Student: What surface of the target does this binder cover?

Tutor: The target is a RidA family protein from Streptomyces. The binder, a nanobody, covers a mostly helical patch and adjoining loops, with small side chains set among charged ones.

Student: Here are the sequences, numbered sequentially along each chain rather than by an antibody scheme.

Target: MPLDAHGKLVGEGDAVRQARQVVANLEEQLRAVGSGLAHVVATDVYVVSTDPAALSAVWDVVESSGLSTGPHSSTLLGVACLGYTGQLVEITATAVVPEPS

Starting binder: QVQLVESGGGLVQAGGSLRLSCAASGSIVSSVLVGWYRQAPGKQRELVAAIAKSGLIYYADSVKGRFTLSRDNAKNTVYLQMNSLKPEDTAVYYCNVYIAREYWGQGTQVTVSS

Modelled complex:
Amino acid sequence: MPLDAHGKLVGEGDAVRQARQVVANLEEQLRAVGSGLAHVVATDVYVVSTDPAALSAVWDVVESSGLSTGPHSSTLLGVACLGYTGQLVEITATAVVPEPS
Amino acid sequence: QVQLVESGGGLVQAGGSLRLSCAASGSIVSSVLVGWYRQAPGKQRELVAAIAKSGLIYYADSVKGRFTLSRDNAKNTVYLQMNSLKPEDTAVYYCNVYIAREYWGQGTQVTVSS
């Protein structure tokens, strides 16, 4: 979800800004359970758009973020809508939680 | 670190044209997402156009057909050609690149008079 710490939508009308917020939120959530972006093994990216340029711009954010680190499964789709008003981007990630050393 | 310098802003009459430039340090323009944003007084910063690493170019609906984004890799510079300008295009225009985090220029003022 492209929400800030107060639950407010970040980057209304701006899929690139929303993508950056979702990646930041994922990193924080992964860190809270003892994981991180480098441990992600599957990524699904959804963009509210029919324009491949919008999808490509969102993908560049994902690719530059560390979510693309290492071999993993990736999906990028344009969709008609997402579940939160004004939401243009959603990214879900599946990660391994490394053992405590 | 990345440094970005915007230029080409100014005062122009409605219906006129301006060409904004974003010059980046190093040879990074072809390898990163480059975006143009604008912020009018009292409004949130909004995405205007972006060129992906693939070369595909996104435009906001409000500027489609009027603005053209291009990239000159030899000069490490991205250009925003703004045609058919309207008073509602008045804003400070920023360029932005994303390399694991955001980098912004200082902004360039564009004022469109009626």

Tutor: All structures and binding changes here are computed predictions, not measurements. Each step is compared with the baseline, the best design so far.

Student: Does A52S favour or disfavour binding?

Tutor: Neither, by prediction. The binder's Ala52, in CDR2, rests against target Ser56. Serine keeps that contact and adds a hydrogen bond, which may only repay the cost of taking its hydroxyl out of water. The baseline stays.

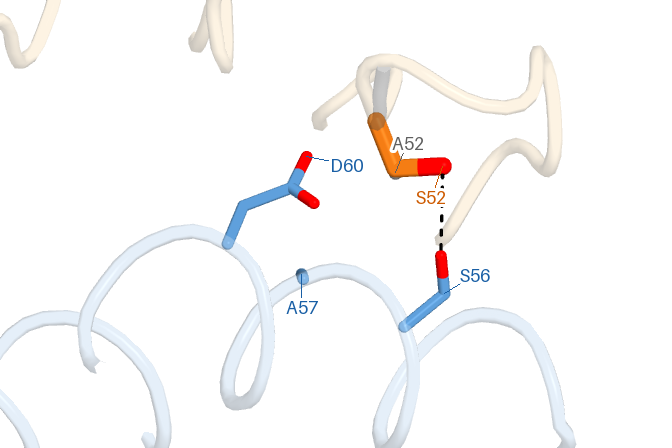
A52S beside target Ser56, Ala57 and Asp60, with the old side chain gray, the new one orange and target residues blue. Dashes in these pictures mark polar contacts in a single prediction; the text goes by what most predictions agree on, which may be fewer bonds.

Student: Could S54G/Y98W weaken the interaction?

Tutor: Yes, it likely does. In CDR2, glycine gives up Ser54's hydrogen bond to target Ser56. In CDR3, Tyr98 lies against target Arg20, Val61 and Ser64; tryptophan keeps the first two contacts and hydrogen-bonds to Ser64. Either mutation could be responsible, and neither is kept.

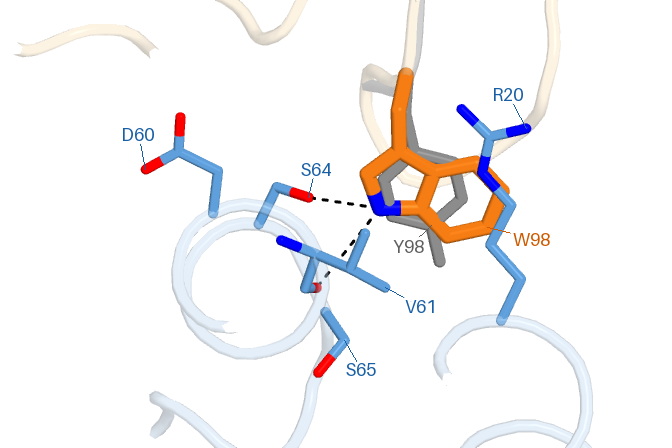
Y98W with target Arg20, Val61 and Ser64.

Student: Does I57S/N96Q reduce the binder's hold?

Tutor: Yes, the predicted hold falls sharply, and no reliable pose emerges. The binder's Ile57, in CDR2, only grazes target Ala53, while its Asn96, in CDR3, hydrogen-bonds to target Arg20. This pair cannot tell us which mutation matters.

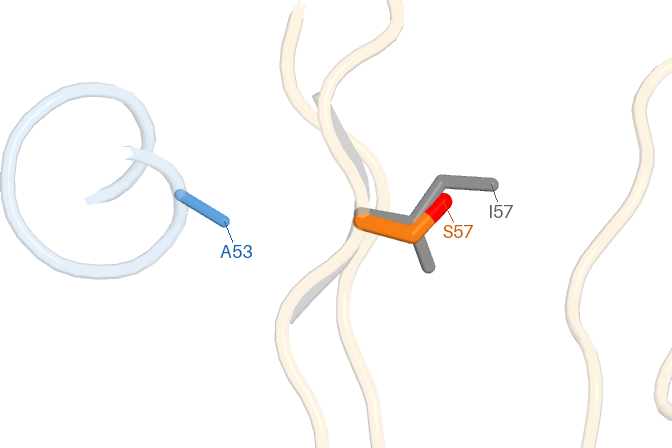
I57S near target Ala53.

Student: Does A52L/L56R improve affinity?

Tutor: No, predicted affinity drops steeply, with no trustworthy pose. The binder's Leu56, in CDR2, covers target Pro52, Ala53 and Ser56, which offer arginine no opposite charge. Leucine at binder position 52 may also crowd target Ser56.

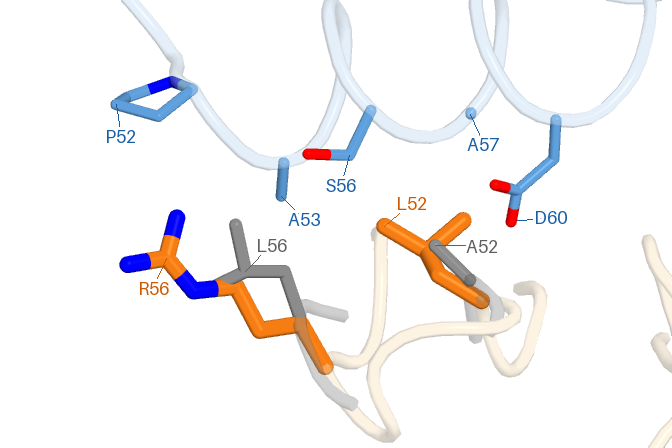
A52L/L56R with target Pro52, Ala53 and Ser56.

Student: N96Q alone: good or bad idea for binding?

Tutor: Bad; predicted binding drops and the pose is uncertain. Glutamine offers the same amide one carbon farther out, so the hydrogen bond to target Arg20 may depend on asparagine's shorter reach. The loss is smaller than with I57S/N96Q, suggesting that I57S adds harm there.

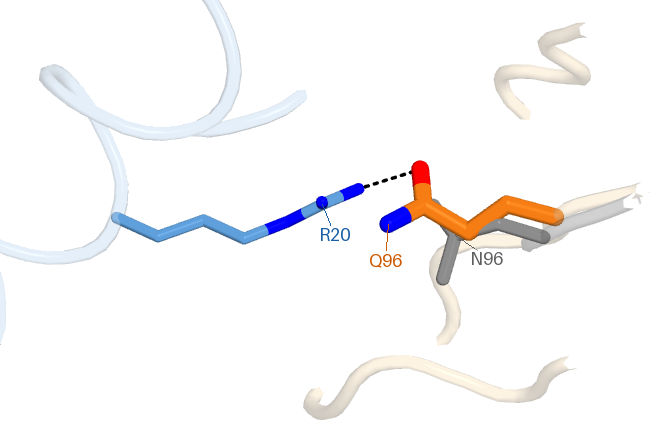
N96Q beside target Arg20.

Student: Is Y58S favourable or unfavourable?

Tutor: Strongly unfavourable in the prediction, leaving no dependable pose. The binder's Tyr58, in CDR2, lies over target Ala53 and Ala54. A broad ring can cover those small methyl groups, whereas serine probably leaves them bare.

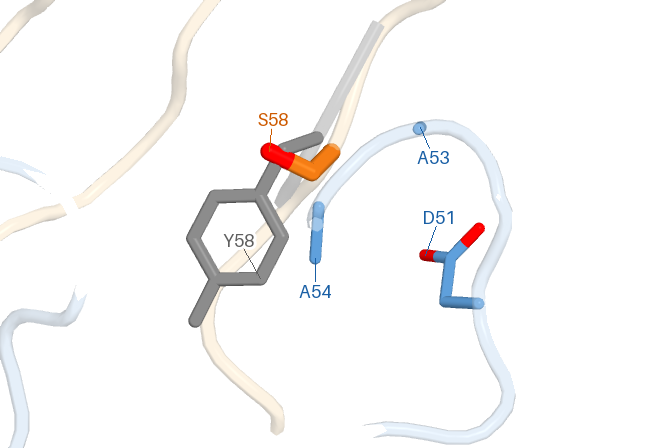
Y58S with target Asp51, Ala53 and Ala54.

Student: Could I57V weaken the interaction?

Tutor: Unlikely; it should strengthen it, and it enters the baseline. Valine, like isoleucine, only brushes target Ala53, so local contacts don't explain the gain. Farther away, the binder's Ala100 in CDR3 gains a backbone-to-backbone hydrogen bond with target Ser64, perhaps through a subtle change in how the binder sits.

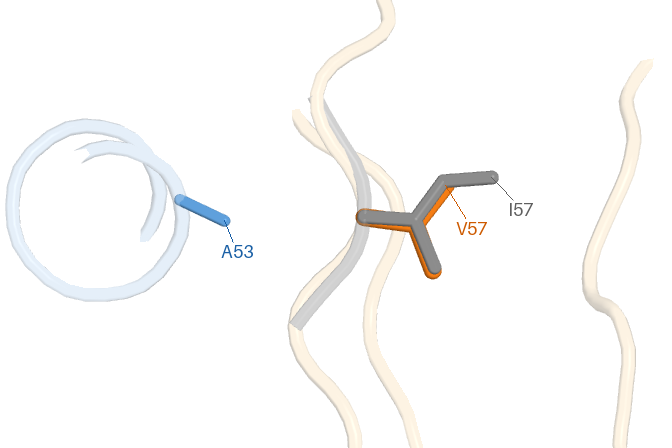
I57V near target Ala53.

Student: Does V57Y/N96Q loosen the hold?

Tutor: Yes, greatly, according to the prediction, and no convincing pose remains. Glutamine again disturbs the position that bonds to target Arg20. Tyrosine may add trouble by replacing the binder's compact Val57 with a large ring, but it is not tested separately. The I57V baseline stands.

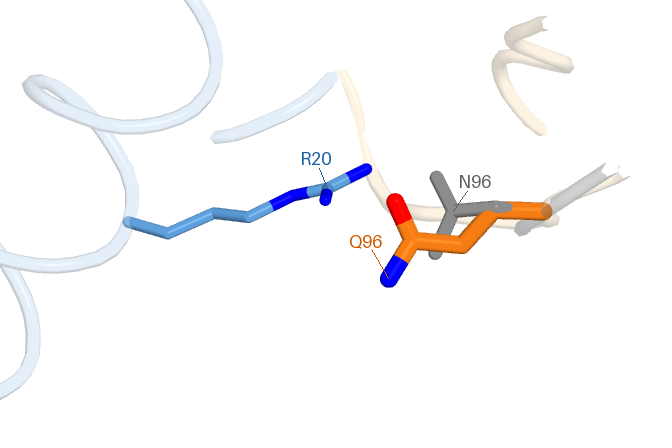
N96Q by target Arg20, with the variant laid onto the earlier design's pose.

Student: Does A52Q raise affinity?

Tutor: No, computed affinity falls a long way, and the binder cannot be placed reliably. Alanine and serine both fit against target Ser56, whereas glutamine and the earlier pair containing leucine fare badly. I infer that there is room only for a small side chain.

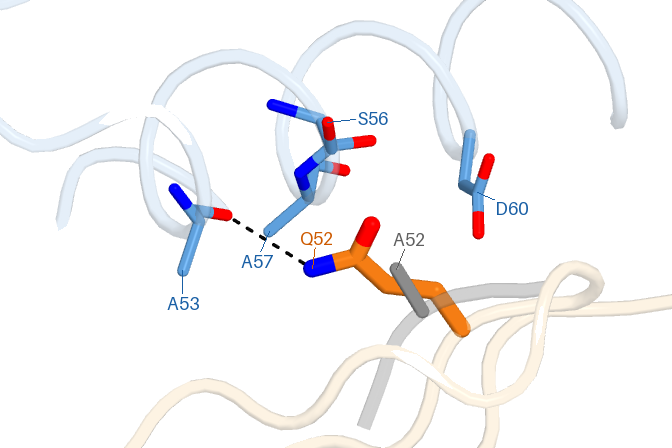
A52Q with target Ser56, Ala57 and Asp60.

Student: Is E102G a good idea for binding?

Tutor: A very bad one by prediction, with the pose left in doubt. In the baseline, the binder's Glu102, in CDR3, forms salt bridges with target Arg17 and Arg20 and rests against the latter. Glycine removes the complementary charge and may also make the loop floppier.

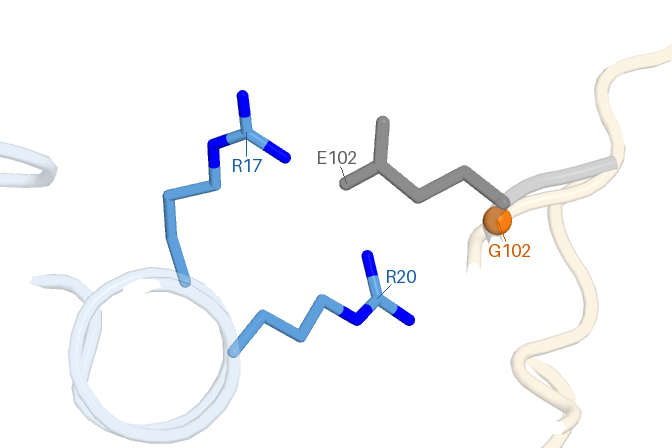
E102G near target Arg17 and Arg20, with the variant laid onto the earlier design's pose.

Student: Does L56Y/Y58H help or hinder binding?

Tutor: It is predicted to hinder it. The new tyrosine still touches target Pro52, Ala53 and Ser56, and histidine still touches target Ala53 and Ala54. Elsewhere, though, the binder's Asn96 loses its hydrogen bond to target Arg20. The changed shapes may shift the binder, though neither mutation can be singled out.

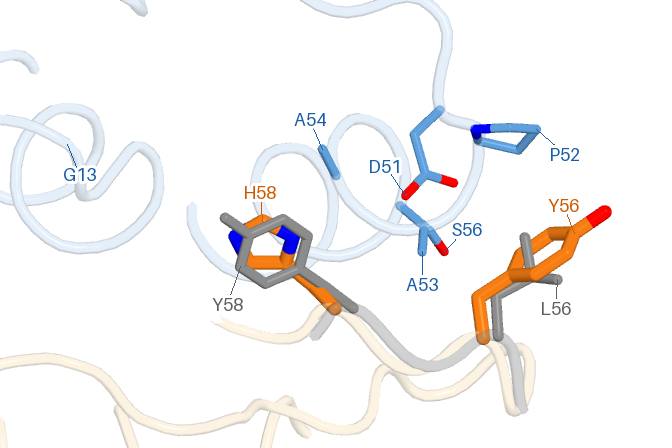
L56Y/Y58H with target Pro52, Ala53, Ala54 and Ser56.

Student: Could L56F weaken the interaction?

Tutor: Yes, it probably does. Phenylalanine meets the same target residues as leucine, Pro52, Ala53 and Ser56, so the contacts offer no explanation. A flat ring may fit less snugly than a branched chain, which would also agree with the tyrosine result.

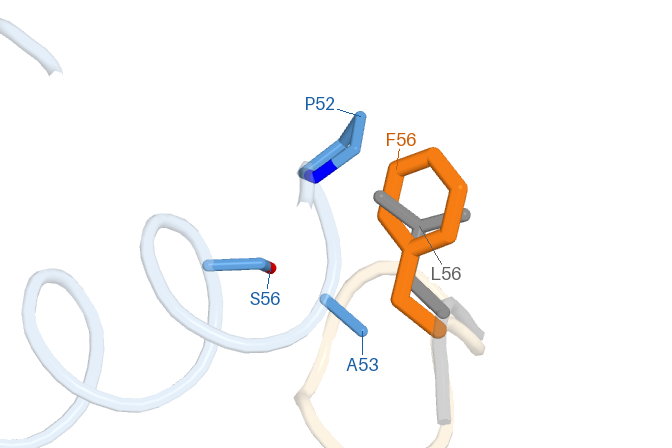
L56F against target Pro52, Ala53 and Ser56.

Student: Does Y58K/Y98H reduce the hold?

Tutor: Yes, the modelled hold is much reduced, without a credible pose. Lysine puts a flexible, charged chain where the binder's Tyr58 covers two target alanines. Histidine shrinks the binder's Tyr98, which in this baseline touches target Arg20, Val61, Ser64 and Ser65 and makes a backbone hydrogen bond to Ser64. Both may sacrifice packing.

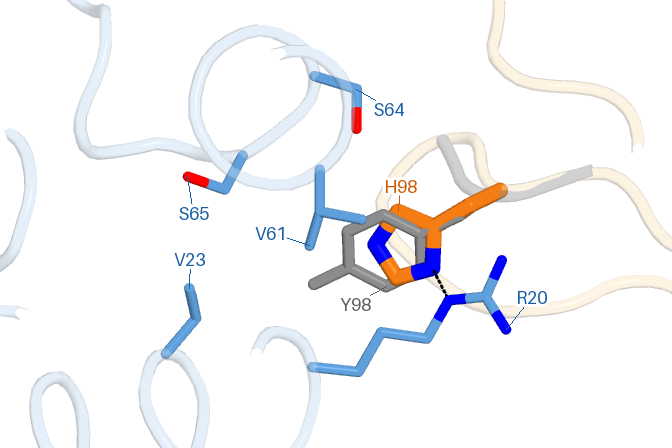
Y98H with target Arg20, Val61, Ser64 and Ser65.

Student: Does L33T improve affinity?

Tutor: No, predicted affinity drops. The binder's Leu33, in CDR1, sits against target Val16, Ala57 and Asp60. Threonine adds hydrogen bonds to Asp60 but no longer reaches Val16. The binder's Leu47 also loses target Val16, and its Tyr58 loses target Ala54. The new polar contacts apparently cannot make up for the lost nonpolar ones.

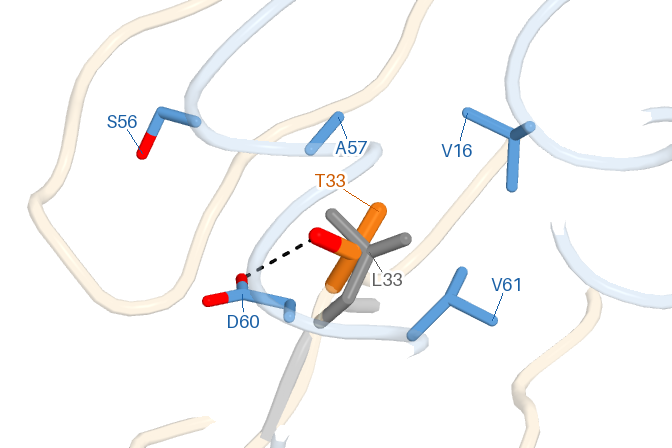
L33T with target Val16, Ala57 and Asp60.

Student: L33I/Y98R: good or bad for binding?

Tutor: Bad; predicted binding plunges and no pose is well supported. Arginine would bring a positive charge close to target Arg20, while isoleucine branches nearer the backbone than leucine and might miss target Val16. Both explanations are tentative, and the baseline is unchanged.

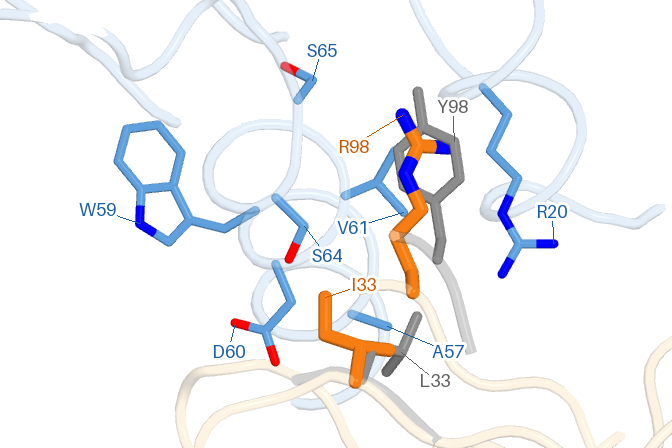
L33I/Y98R near target Arg20, Ala57, Asp60 and Val61, with the variant laid onto the earlier design's pose.

Student: Does V32I favour or disfavour binding?

Tutor: It is predicted to do neither. The binder's Val32, in CDR1, just skims target Asp60 and Ser64, and isoleucine skims only Asp60. An extra carbon at this fringe seems to matter little, so valine stays.

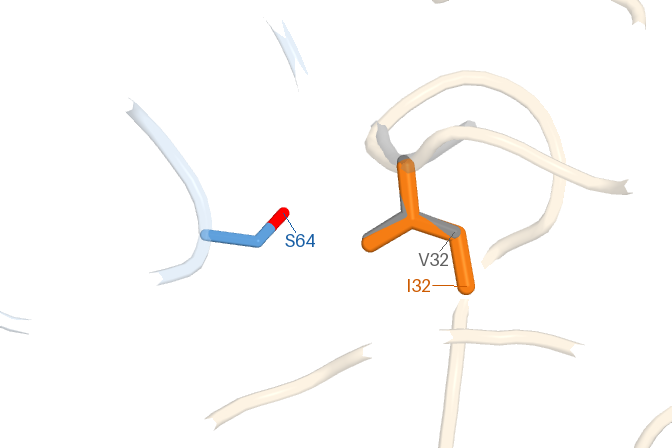
V32I near target Ser64.

Student: Could A52S/A100L weaken the interaction?

Tutor: Unlikely; it should strengthen it, and both mutations join the baseline. The binder's Ser52 again adds a hydrogen bond to target Ser56. Its Leu100 keeps the backbone bond to target Ser64 and now also rests on target Ser65. Since A52S alone changes little in the starting design, leucine's added reach is a plausible cause, but A100L is not tested alone.

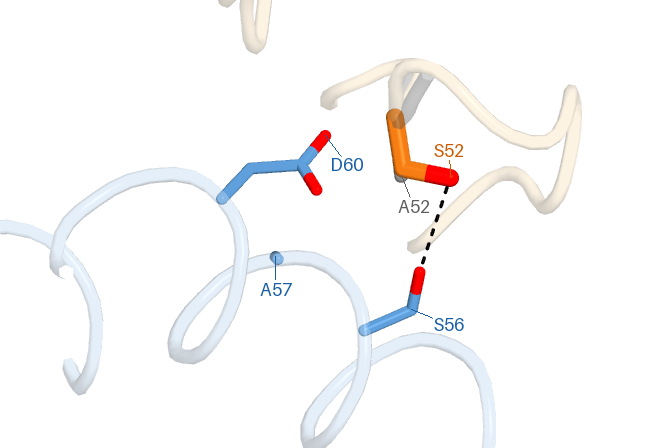
A52S with target Ser56, Ala57 and Asp60.

Student: Which design comes out best?

Tutor: The one carrying A52S/I57V/A100L. Its predicted binding is far better than that of the start, though the modelled interface is only moderately certain.

Final binder: QVQLVESGGGLVQAGGSLRLSCAASGSIVSSVLVGWYRQAPGKQRELVAAISKSGLVYYADSVKGRFTLSRDNAKNTVYLQMNSLKPEDTAVYYCNVYILREYWGQGTQVTVSS

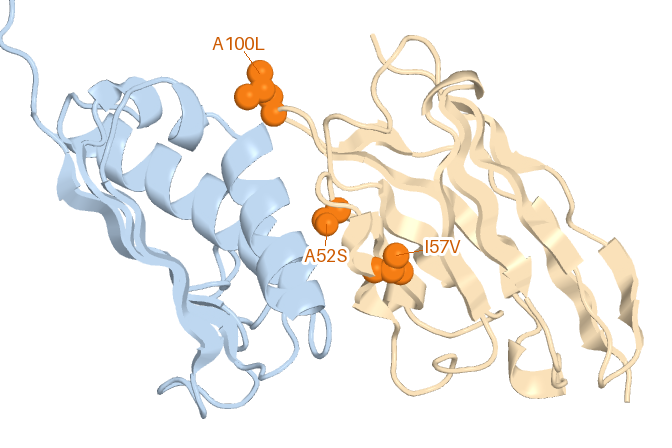
The final complex, with the target pale blue, the binder pale orange and the side chains changed by A52S/I57V/A100L as orange spheres.

Student: So what does this target want from a binder?

Tutor: The predictions favour well-fitted nonpolar cover: binder Leu33 over target Val16 and Ala57, binder Leu56 over target Pro52 and Ala53, and binder Tyr58 over target Ala53 and Ala54. Around target Arg20 they favour the binder's acidic Glu102, short amide Asn96 and aromatic Tyr98, although the tyrosine is only ever replaced in paired mutations.

They also favour alanine or serine at binder position 52, valine at 57 and, alongside Ser52, leucine at 100 by target Ser64 and Ser65. The binder's Ser54 keeps its hydrogen bond to target Ser56. Its Tyr37 and Leu47 by target Asp14, and Lys53 by target Asp60 and Glu63, are part of the interface but untested.

On the binder, the predictions argue against bulk at 52, rings at 56, a small side chain at 58, a longer amide at 96, removing the acid at 102, and trading nonpolar contact for hydrogen bonds at 33.